Variable-domain edits in an antibody against a bacterial nucleotidyltransferase domain

The target is the nucleotidyltransferase domain-containing protein from candidate division KSB1 bacterium; the sequence below may be one domain of it.

Target sequence: MIVNTIVKHAKAARIILFGSRARQDAHPRSDYDVAIDDPQLTPALLAKLRAELEALPTLLNIDLVWINHAAPVLRHRILSEGKTLYE

The binder is an antibody variable fragment with a heavy chain (HC) and a light chain (LC), each numbered sequentially from its first residue.

Starting binder sequence: VH: EVQLVESGGGLVQPGGSLRLSCAASGFTFSDSSMSWVRQAPGKGLEWVANIYRGLGRTYYLDSLKGRFTISRDNAKNSLYLQMNSLRAEDTAVYYCARAGYRDIKDNKPWGQGTLVTVSS VL: DIQMTQSPSSLSASVGDRVTITCRASQGELSVLAWYQQKPGKAPKLLLYADTNLASGVPSRFSGSGSGTDFTLTISSLQPEDFATYYCQQKYIDTTTFGQGTKVEIK

The predicted pose of the binder on its target:
Amino acid sequence: MIVNTIVKHAKAARIILFGSRARQDAHPRSDYDVAIDDPQLTPALLAKLRAELEALPTLLNIDLVWINHAAPVLRHRILSEGKTLYE
Amino acid sequence: EVQLVESGGGLVQPGGSLRLSCAASGFTFSDSSMSWVRQAPGKGLEWVANIYRGLGRTYYLDSLKGRFTISRDNAKNSLYLQMNSLRAEDTAVYYCARAGYRDIKDNKPWGQGTLVTVSS
Amino acid sequence: DIQMTQSPSSLSASVGDRVTITCRASQGELSVLAWYQQKPGKAPKLLLYADTNLASGVPSRFSGSGSGTDFTLTISSLQPEDFATYYCQQKYIDTTTFGQGTKVEIK
């Protein structure tokens, strides 16, 4: 669901789960923290992806982070704890 | 042209060890996560292990954990599977494959396989 | 414990038939589904990735559909070269699981 929605628009992307669900300490209602690694992504496409993820039939929030433009501390956290969903 | 070539299979007695190799070419090996998948004669596909790019984290089928070790050498464009304490049920063709789908120029994501036979 | 349920386990069909194979995944939100074709004595070949995307060089008679945990591979008009065994594959975080396979045989 989440992965194929992103891949539909960004087929060359790497998609990484991070945060509590990647650490396996998530509450059942925890958000999905998802990073996208795609140097060719644009701010317009990122906004479109966020809108489409919000429209998915799930009660949970999906936070999408563009790793290529993330602050260094966040990027390091994503790479150290993250688990690859798609590449 | 992407190529994956497995080697190191053969006949081994139960309890023995064997090390499989996979030589990769035609893509940037260090940027690819890699997988071993096996198929017992007349049976379906069974995932064995993954090794990710970057930090090289490894993951195994639960029943194989502790007996099998996946590793890689990016300088040699090579993937390895160390198999210890082999059993008859480990008899299979072992395939090397890319674990991802991006950067595939050709639709040839798997090697030809190498046969491991565990028999007394 | 990740379970993949693929059905049917085998089917017989004629050239020109529409063939449908189903796969039930244990997770839908974070998972990725792929479909593979395997002919006897050959390595598997990727048909579809990320649920519904057609792999390079795969004919358009192959298509995928699905929602949540239920996925379908369809061959719109079966050709002689399509007699093979088909596998679905789910990747869920660190776990990868293949379905049991569906053998498509000539009727």

All structures and binding effects described here are inferred by computation; none has been observed in an experiment.

The first design carries two neighbouring edits in the first LC loop, Glu29 to Met and Leu30 to Ile. According to the structural model, the pair strongly decreases binding to the target, and the starting binder remains the parent sequence. In the parent, LC Glu29 lies against the target's Met1 and Tyr32, hydrogen-bonds to Tyr32 and pairs through its backbone with Ile2, while LC Leu30 rests on the target's Leu17, Tyr32 and Leu85. With both edits the model finds no docking it can trust. Met cannot replace the hydrogen bond of Glu29, which may contribute, but the two edits cannot be separated.

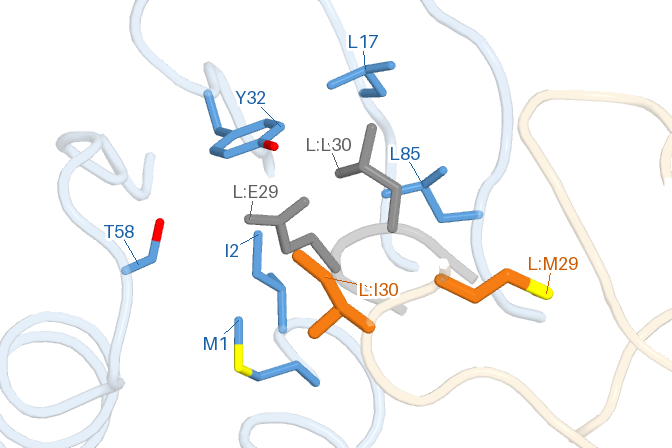
LC Glu29 to Met and Leu30 to Ile laid onto the earlier pose, near Met1, Ile2, Leu17 and Tyr32 of the target, with old side chains gray, new ones orange and target residues blue. Throughout, dashed lines are the polar contacts of just the one model drawn; the text counts only contacts that most of the models share.

The next design changes LC Leu30 alone, to Tyr. The model suggests that this edit leaves affinity for the target far lower than before, so the parent sequence does not change. Leu30 touches the target's Leu17, Tyr32 and Leu85, a largely nonpolar surface, and the variant yields no reliable pose. A likely reason is size: the bulkier, more polar Tyr may not fit where Leu does.

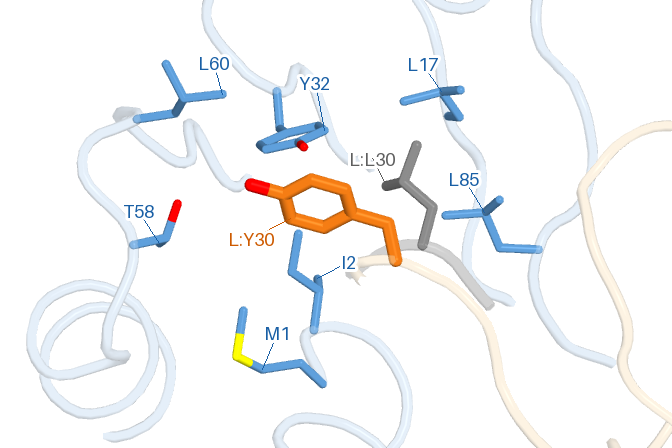
LC Leu30 to Tyr laid onto the earlier pose, near Leu17, Tyr32, Leu60 and Leu85 of the target.

Further along the same loop, the next edit is LC Val32 to Gly. If it is applied to the binder, predicted binding goes down sharply, and the parent sequence is kept. Val32 makes a nonpolar contact with the target's Val3. Gly has no side chain to make it, which is the probable cost; the modelled complex is no longer well defined.

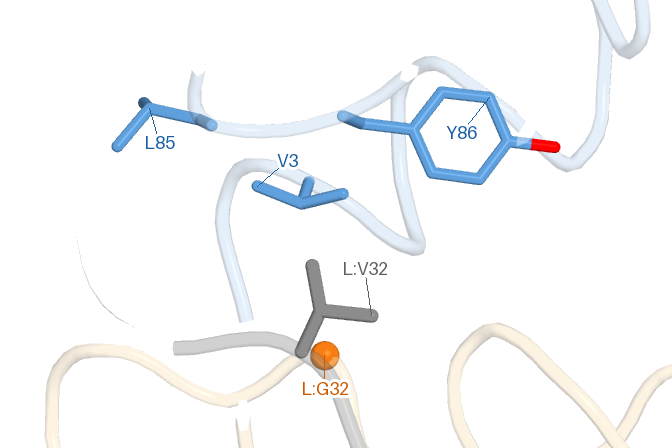
LC Val32 to Gly laid onto the earlier pose, near Val3, Leu85 and Tyr86 of the target.

On the other chain, the next design changes HC Asp31, in the first HC loop, to Asn. Predicted binding of the target by this binder after the edit deteriorates badly, and the parent sequence stands. Asp31 has no lasting contact with the target, so the contacts do not explain the result. The edit removes a negative charge at almost constant size, but how that matters here is unclear.

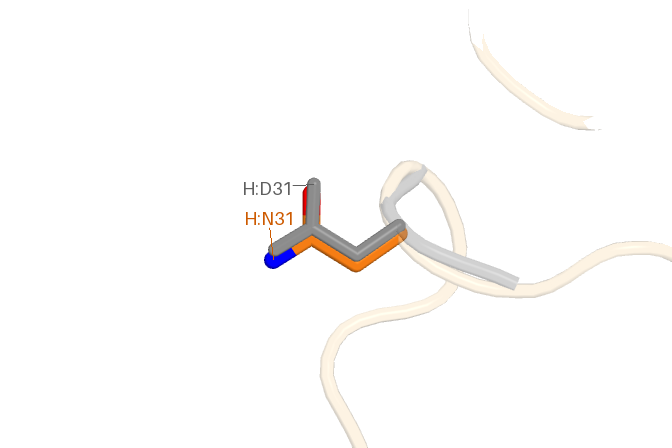
HC Asp31 to Asn laid onto the earlier pose, with no target residue close enough to be drawn.

Three edits come together next: HC Asp31 to Ser, HC Arg102 to Leu and LC Asp94 to Ser. Here is what they are predicted to do to this binder: they lower affinity by a large margin, and the parent sequence is unchanged. HC Arg102, in the third HC loop, hydrogen-bonds through its side chain to the backbone of the target's Ala12 and touches Ala12, Arg14 and Glu87. LC Asp94, in the third LC loop, forms a salt bridge with the target's Lys83. Neither Leu nor Ser carries the charge it replaces, a plausible reason for the loss, though the share of each edit is unknown.

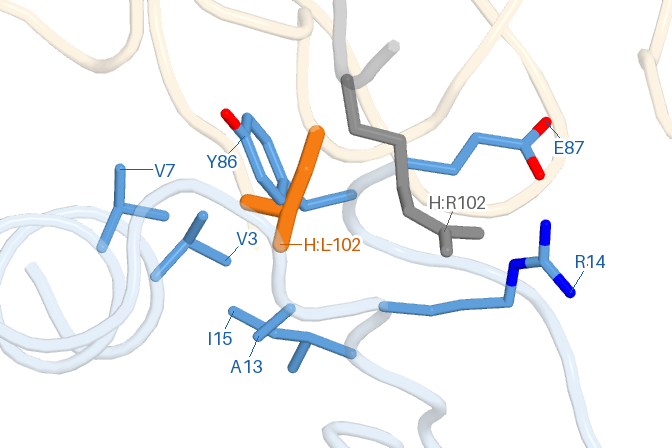
HC Arg102 to Leu laid onto the earlier pose, near Ala13, Arg14, Tyr86 and Glu87 of the target.

The following design pairs HC Leu55 to Gly, in the second HC loop, with LC Glu29 to Asp. With the parent sequence as the baseline, the pair is predicted to lower affinity for the target greatly, and it is not carried forward. Leu55 has no steady contact at this stage. Asp keeps the negative charge of Glu29 but is one carbon shorter, so it may fall short of the target's Tyr32. The result does not show which edit does the harm.

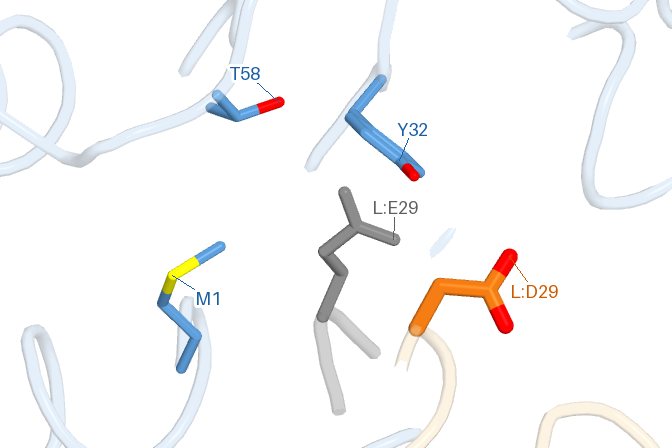
LC Glu29 to Asp laid onto the earlier pose, near Met1, Tyr32 and Thr58 of the target.

Another triple follows: HC Gly100 to His, HC Arg102 to Met and LC Leu30 to Trp. According to the structural model, this combination strongly decreases binding to the target, leaving the parent sequence in place. HC Gly100 only grazes the target's Glu87. Met at HC 102 gives up the positive charge of Arg, and Trp at LC 30 is much larger than the Leu that meets Leu17, Tyr32 and Leu85. Either change could be costly, but the design does not isolate them.

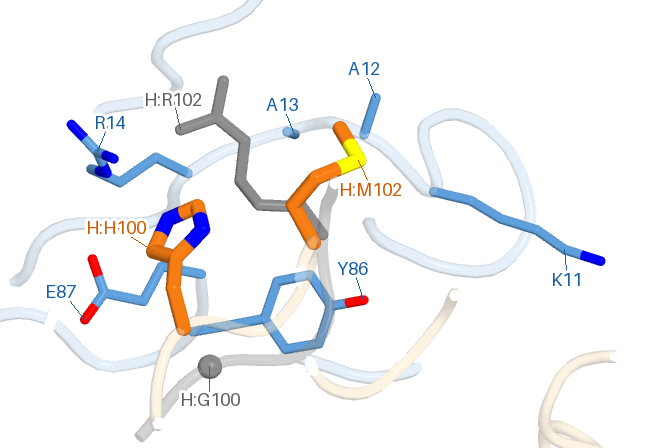
HC Gly100 to His and Arg102 to Met laid onto the earlier pose, near Ala12, Arg14, Tyr86 and Glu87 of the target.

The next design returns to LC Glu29 and changes it, alone, to Leu. The model suggests that the edit leaves affinity for the target higher than before, and the edited binder becomes the parent sequence. Leu29 loses the side-chain hydrogen bond to the target's Tyr32, yet it touches Met1, Ile2 and Tyr32, and its backbone now pairs with both Met1 and Ile2. A nonpolar side chain probably suits these neighbours better than a charged one. Elsewhere, LC Lys91 gains a hydrogen bond to the backbone of Thr84, and LC Asp51 loses one to Asn4.

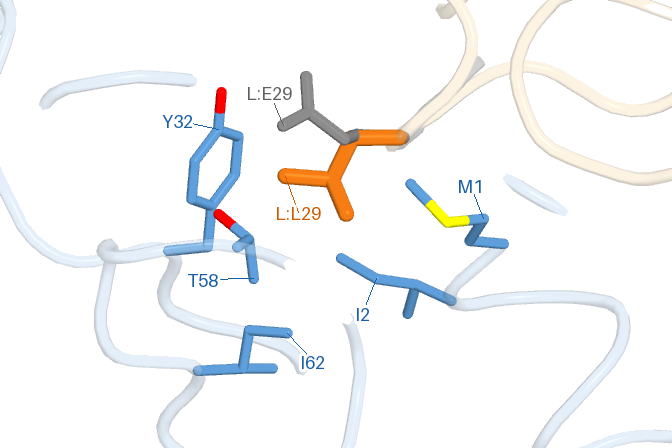
LC Glu29 to Leu, near Met1, Ile2, Tyr32 and Thr58 of the target.

The same position is then edited from Leu29 to Ile. If this is applied to the binder, predicted binding goes down, though the modelled complex survives; the parent sequence keeps Leu. Ile29 still touches Met1, Ile2 and Tyr32 and adds Thr58, but the backbone hydrogen bond with Met1 disappears. Ile branches closer to the backbone than Leu, which may disturb that pairing.

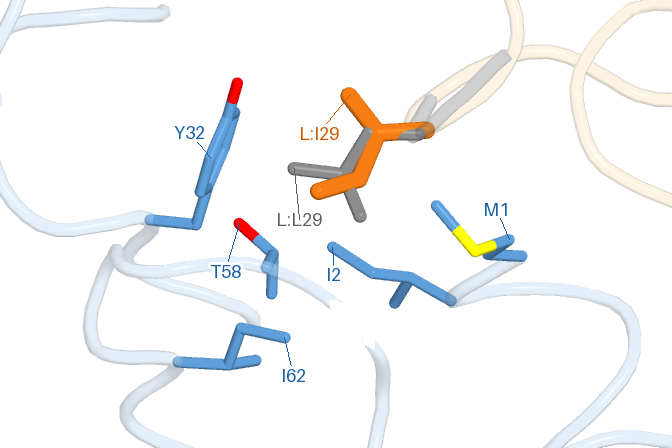
LC Leu29 to Ile, near Met1, Ile2, Tyr32 and Thr58 of the target.

LC Val32 is edited again, this time to Asn. Predicted binding of the target by this binder after the edit deteriorates severely, and the parent sequence is retained. Asn is similar in size to Val but polar, a poor match for the target's Val3. Together with the earlier Gly variant, this suggests that the position needs a side chain that is both present and nonpolar.

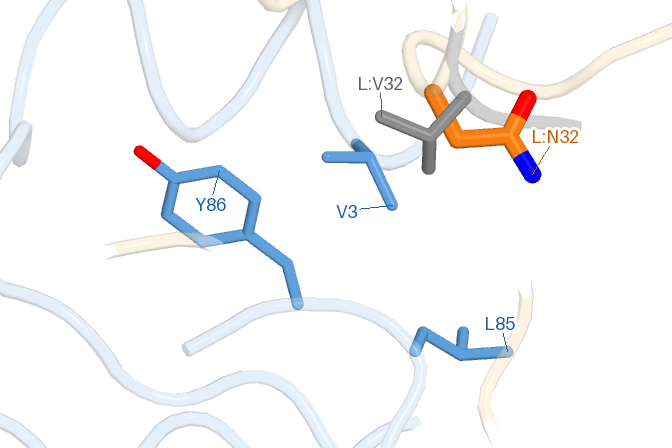
LC Val32 to Asn laid onto the earlier pose, near Val3, Leu85 and Tyr86 of the target.

In the second LC loop, the next edit is Ala50 to Phe. Here is what it is predicted to do to this binder: it lowers affinity drastically, so Ala50 stays in the parent sequence. Ala50 sits against the target's Val7. Phe is nonpolar too, so its much greater size is the likelier problem.

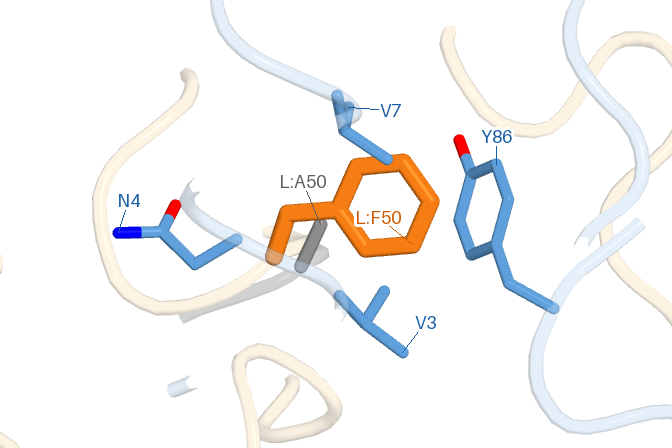
LC Ala50 to Phe laid onto the earlier pose, near Val3, Asn4, Val7 and Tyr86 of the target.

Three LC edits are then combined: Gly28 to Pro, Asp51 to Ser and Asp94 to Ser. With the parent sequence as the baseline, they are predicted to lower affinity for the target by a wide margin, and none is kept. Gly28 pairs through its backbone with the target's Met1, Asp51 touches Asn4, and Asp94 holds its salt bridge to Lys83. Pro lacks the backbone N-H of other residues and Ser carries no charge, so more than one contact may suffer; the blame cannot be divided.

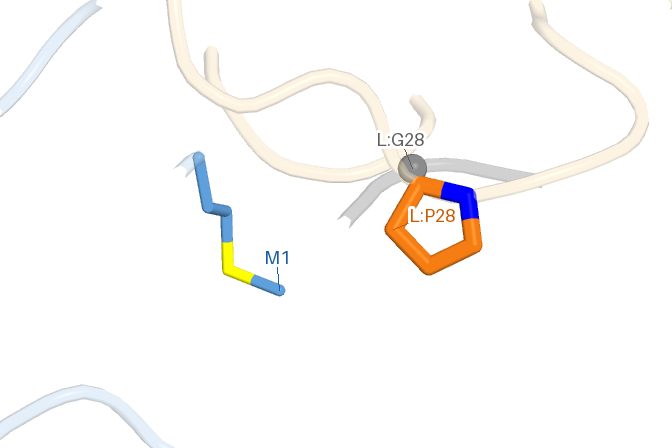
LC Gly28 to Pro laid onto the earlier pose, near Met1 of the target.

The next design makes three HC edits: Arg53 to Asp and Gly54 to Trp in the second loop, and Tyr101 to Pro in the third. According to the structural model, the set increases binding to the target, and all three enter the parent sequence. Arg53 sits near the target's like-charged Arg14 while bridging to Glu87; Asp53 reverses this, bridging to Arg14 with Glu87 as its like-charged neighbour. Trp54 meets Arg14, Ile16 and Thr84, where Gly54 had no steady contact, and hydrogen-bonds to the backbone of Leu79. Pro101 still touches Tyr86 but loses a backbone hydrogen bond with Glu87. The new contact surface of Trp54 may account for much of the gain, though no single edit is tested alone.

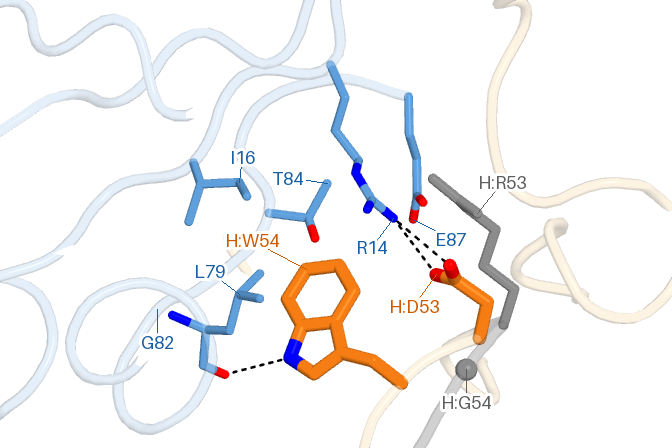
HC Arg53 to Asp and Gly54 to Trp, near Arg14, Ile16, Leu79 and Glu87 of the target.

Beside these residues, HC Tyr52 is changed to Glu. The model suggests that the edit leaves affinity for the target higher than before, and Glu52 joins the parent sequence. The contacts hardly explain it: Tyr52 lightly brushes the target's Thr84 and Glu87, and Glu52 only Thr84. Meanwhile LC Thr52 gains a hydrogen bond to Asn4, and HC Trp54 gives up its contact with Thr84.

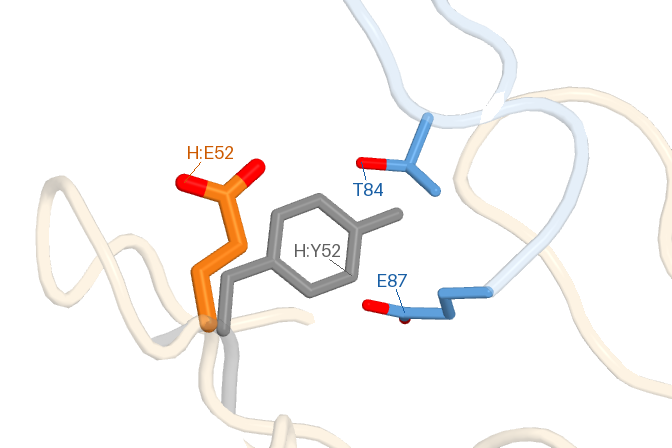
HC Tyr52 to Glu, near Thr84 and Glu87 of the target.

The next design joins HC Leu55 to Arg with HC Ile104 to Leu, in the third loop. If both are applied to the binder, predicted binding goes up, and both are carried forward. Leu55 touches the target's Ser80 in this parent, whereas the side chain of Arg55 hydrogen-bonds to the backbone of Leu79 and Gly82. Arg is long and polar, which plausibly suits exposed backbone groups. Leu104 gains contact with Lys11, while LC Leu29 loses its contact with Met1. The two effects are not separated.

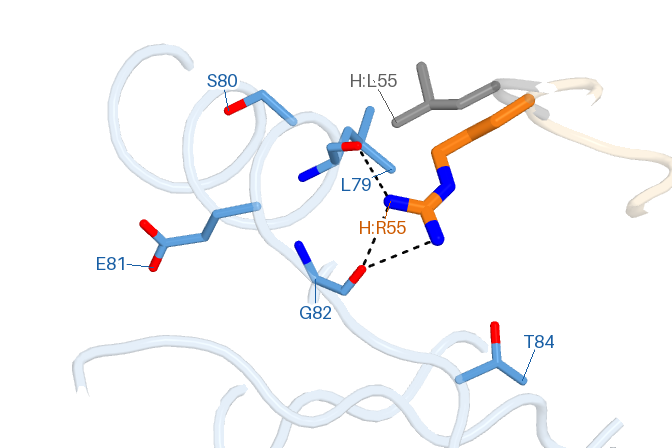
HC Leu55 to Arg, near Leu79, Ser80, Gly82 and Thr84 of the target.

This last design is the overall best, with predicted binding far better than that of the starting binder and a confidently modelled interface.

Final binder sequence: VH: EVQLVESGGGLVQPGGSLRLSCAASGFTFSDSSMSWVRQAPGKGLEWVANIEDWRGRTYYLDSLKGRFTISRDNAKNSLYLQMNSLRAEDTAVYYCARAGPRDLKDNKPWGQGTLVTVSS VL: DIQMTQSPSSLSASVGDRVTITCRASQGLLSVLAWYQQKPGKAPKLLLYADTNLASGVPSRFSGSGSGTDFTLTISSLQPEDFATYYCQQKYIDTTTFGQGTKVEIK

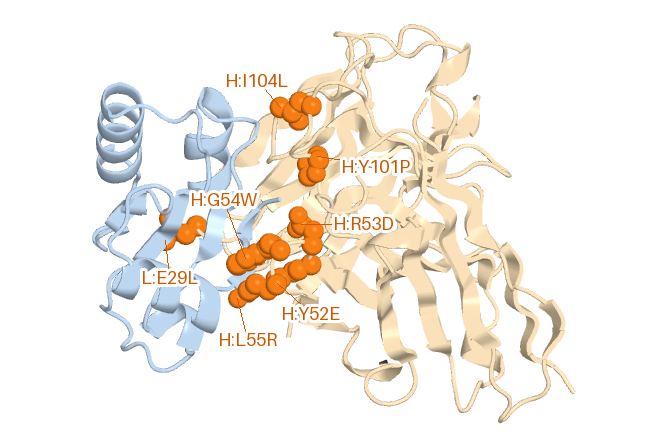
The whole final complex, with the target pale blue, the binder pale orange and the side chains that differ from the start shown as orange spheres.

Taken together, the predictions favor a binder that meets this target with a close-fitting, mostly nonpolar LC and a charged and aromatic HC. On the LC, position 29 favors Leu over Glu and Ile, beside the target's Met1, Ile2 and Tyr32; Met and Asp fail there only alongside other edits. Leu30 is best kept against Leu17, Tyr32 and Leu85, since Tyr alone is predicted to be very costly. Position 32 needs a nonpolar side chain facing Val3, not Gly or Asn, and position 50 needs a small one beside Val7, not Phe. Keeping Asp94 opposite Lys83 is prudent, although its replacement by Ser is tested only in combinations.

On the HC, the favored group is Asp53 opposite Arg14, Trp54 over Arg14, Ile16 and Leu79, and Arg55 reaching the backbone of Leu79 and Gly82. These edits arrive with others, so their separate worth is uncertain. Glu52 is favored on its own, and in the final model it hydrogen-bonds to Thr84. Arg102, which holds the backbone of Ala12, is probably worth keeping, as both designs that replace it with a nonpolar residue are predicted to fail. Asp31 should also stay, even without a contact to explain why. The main things to avoid are bulk at LC 30 and 50, lost or polar side chains at LC 32, and casual removal of charges that face the target's Lys83 or the backbone of its Ala12.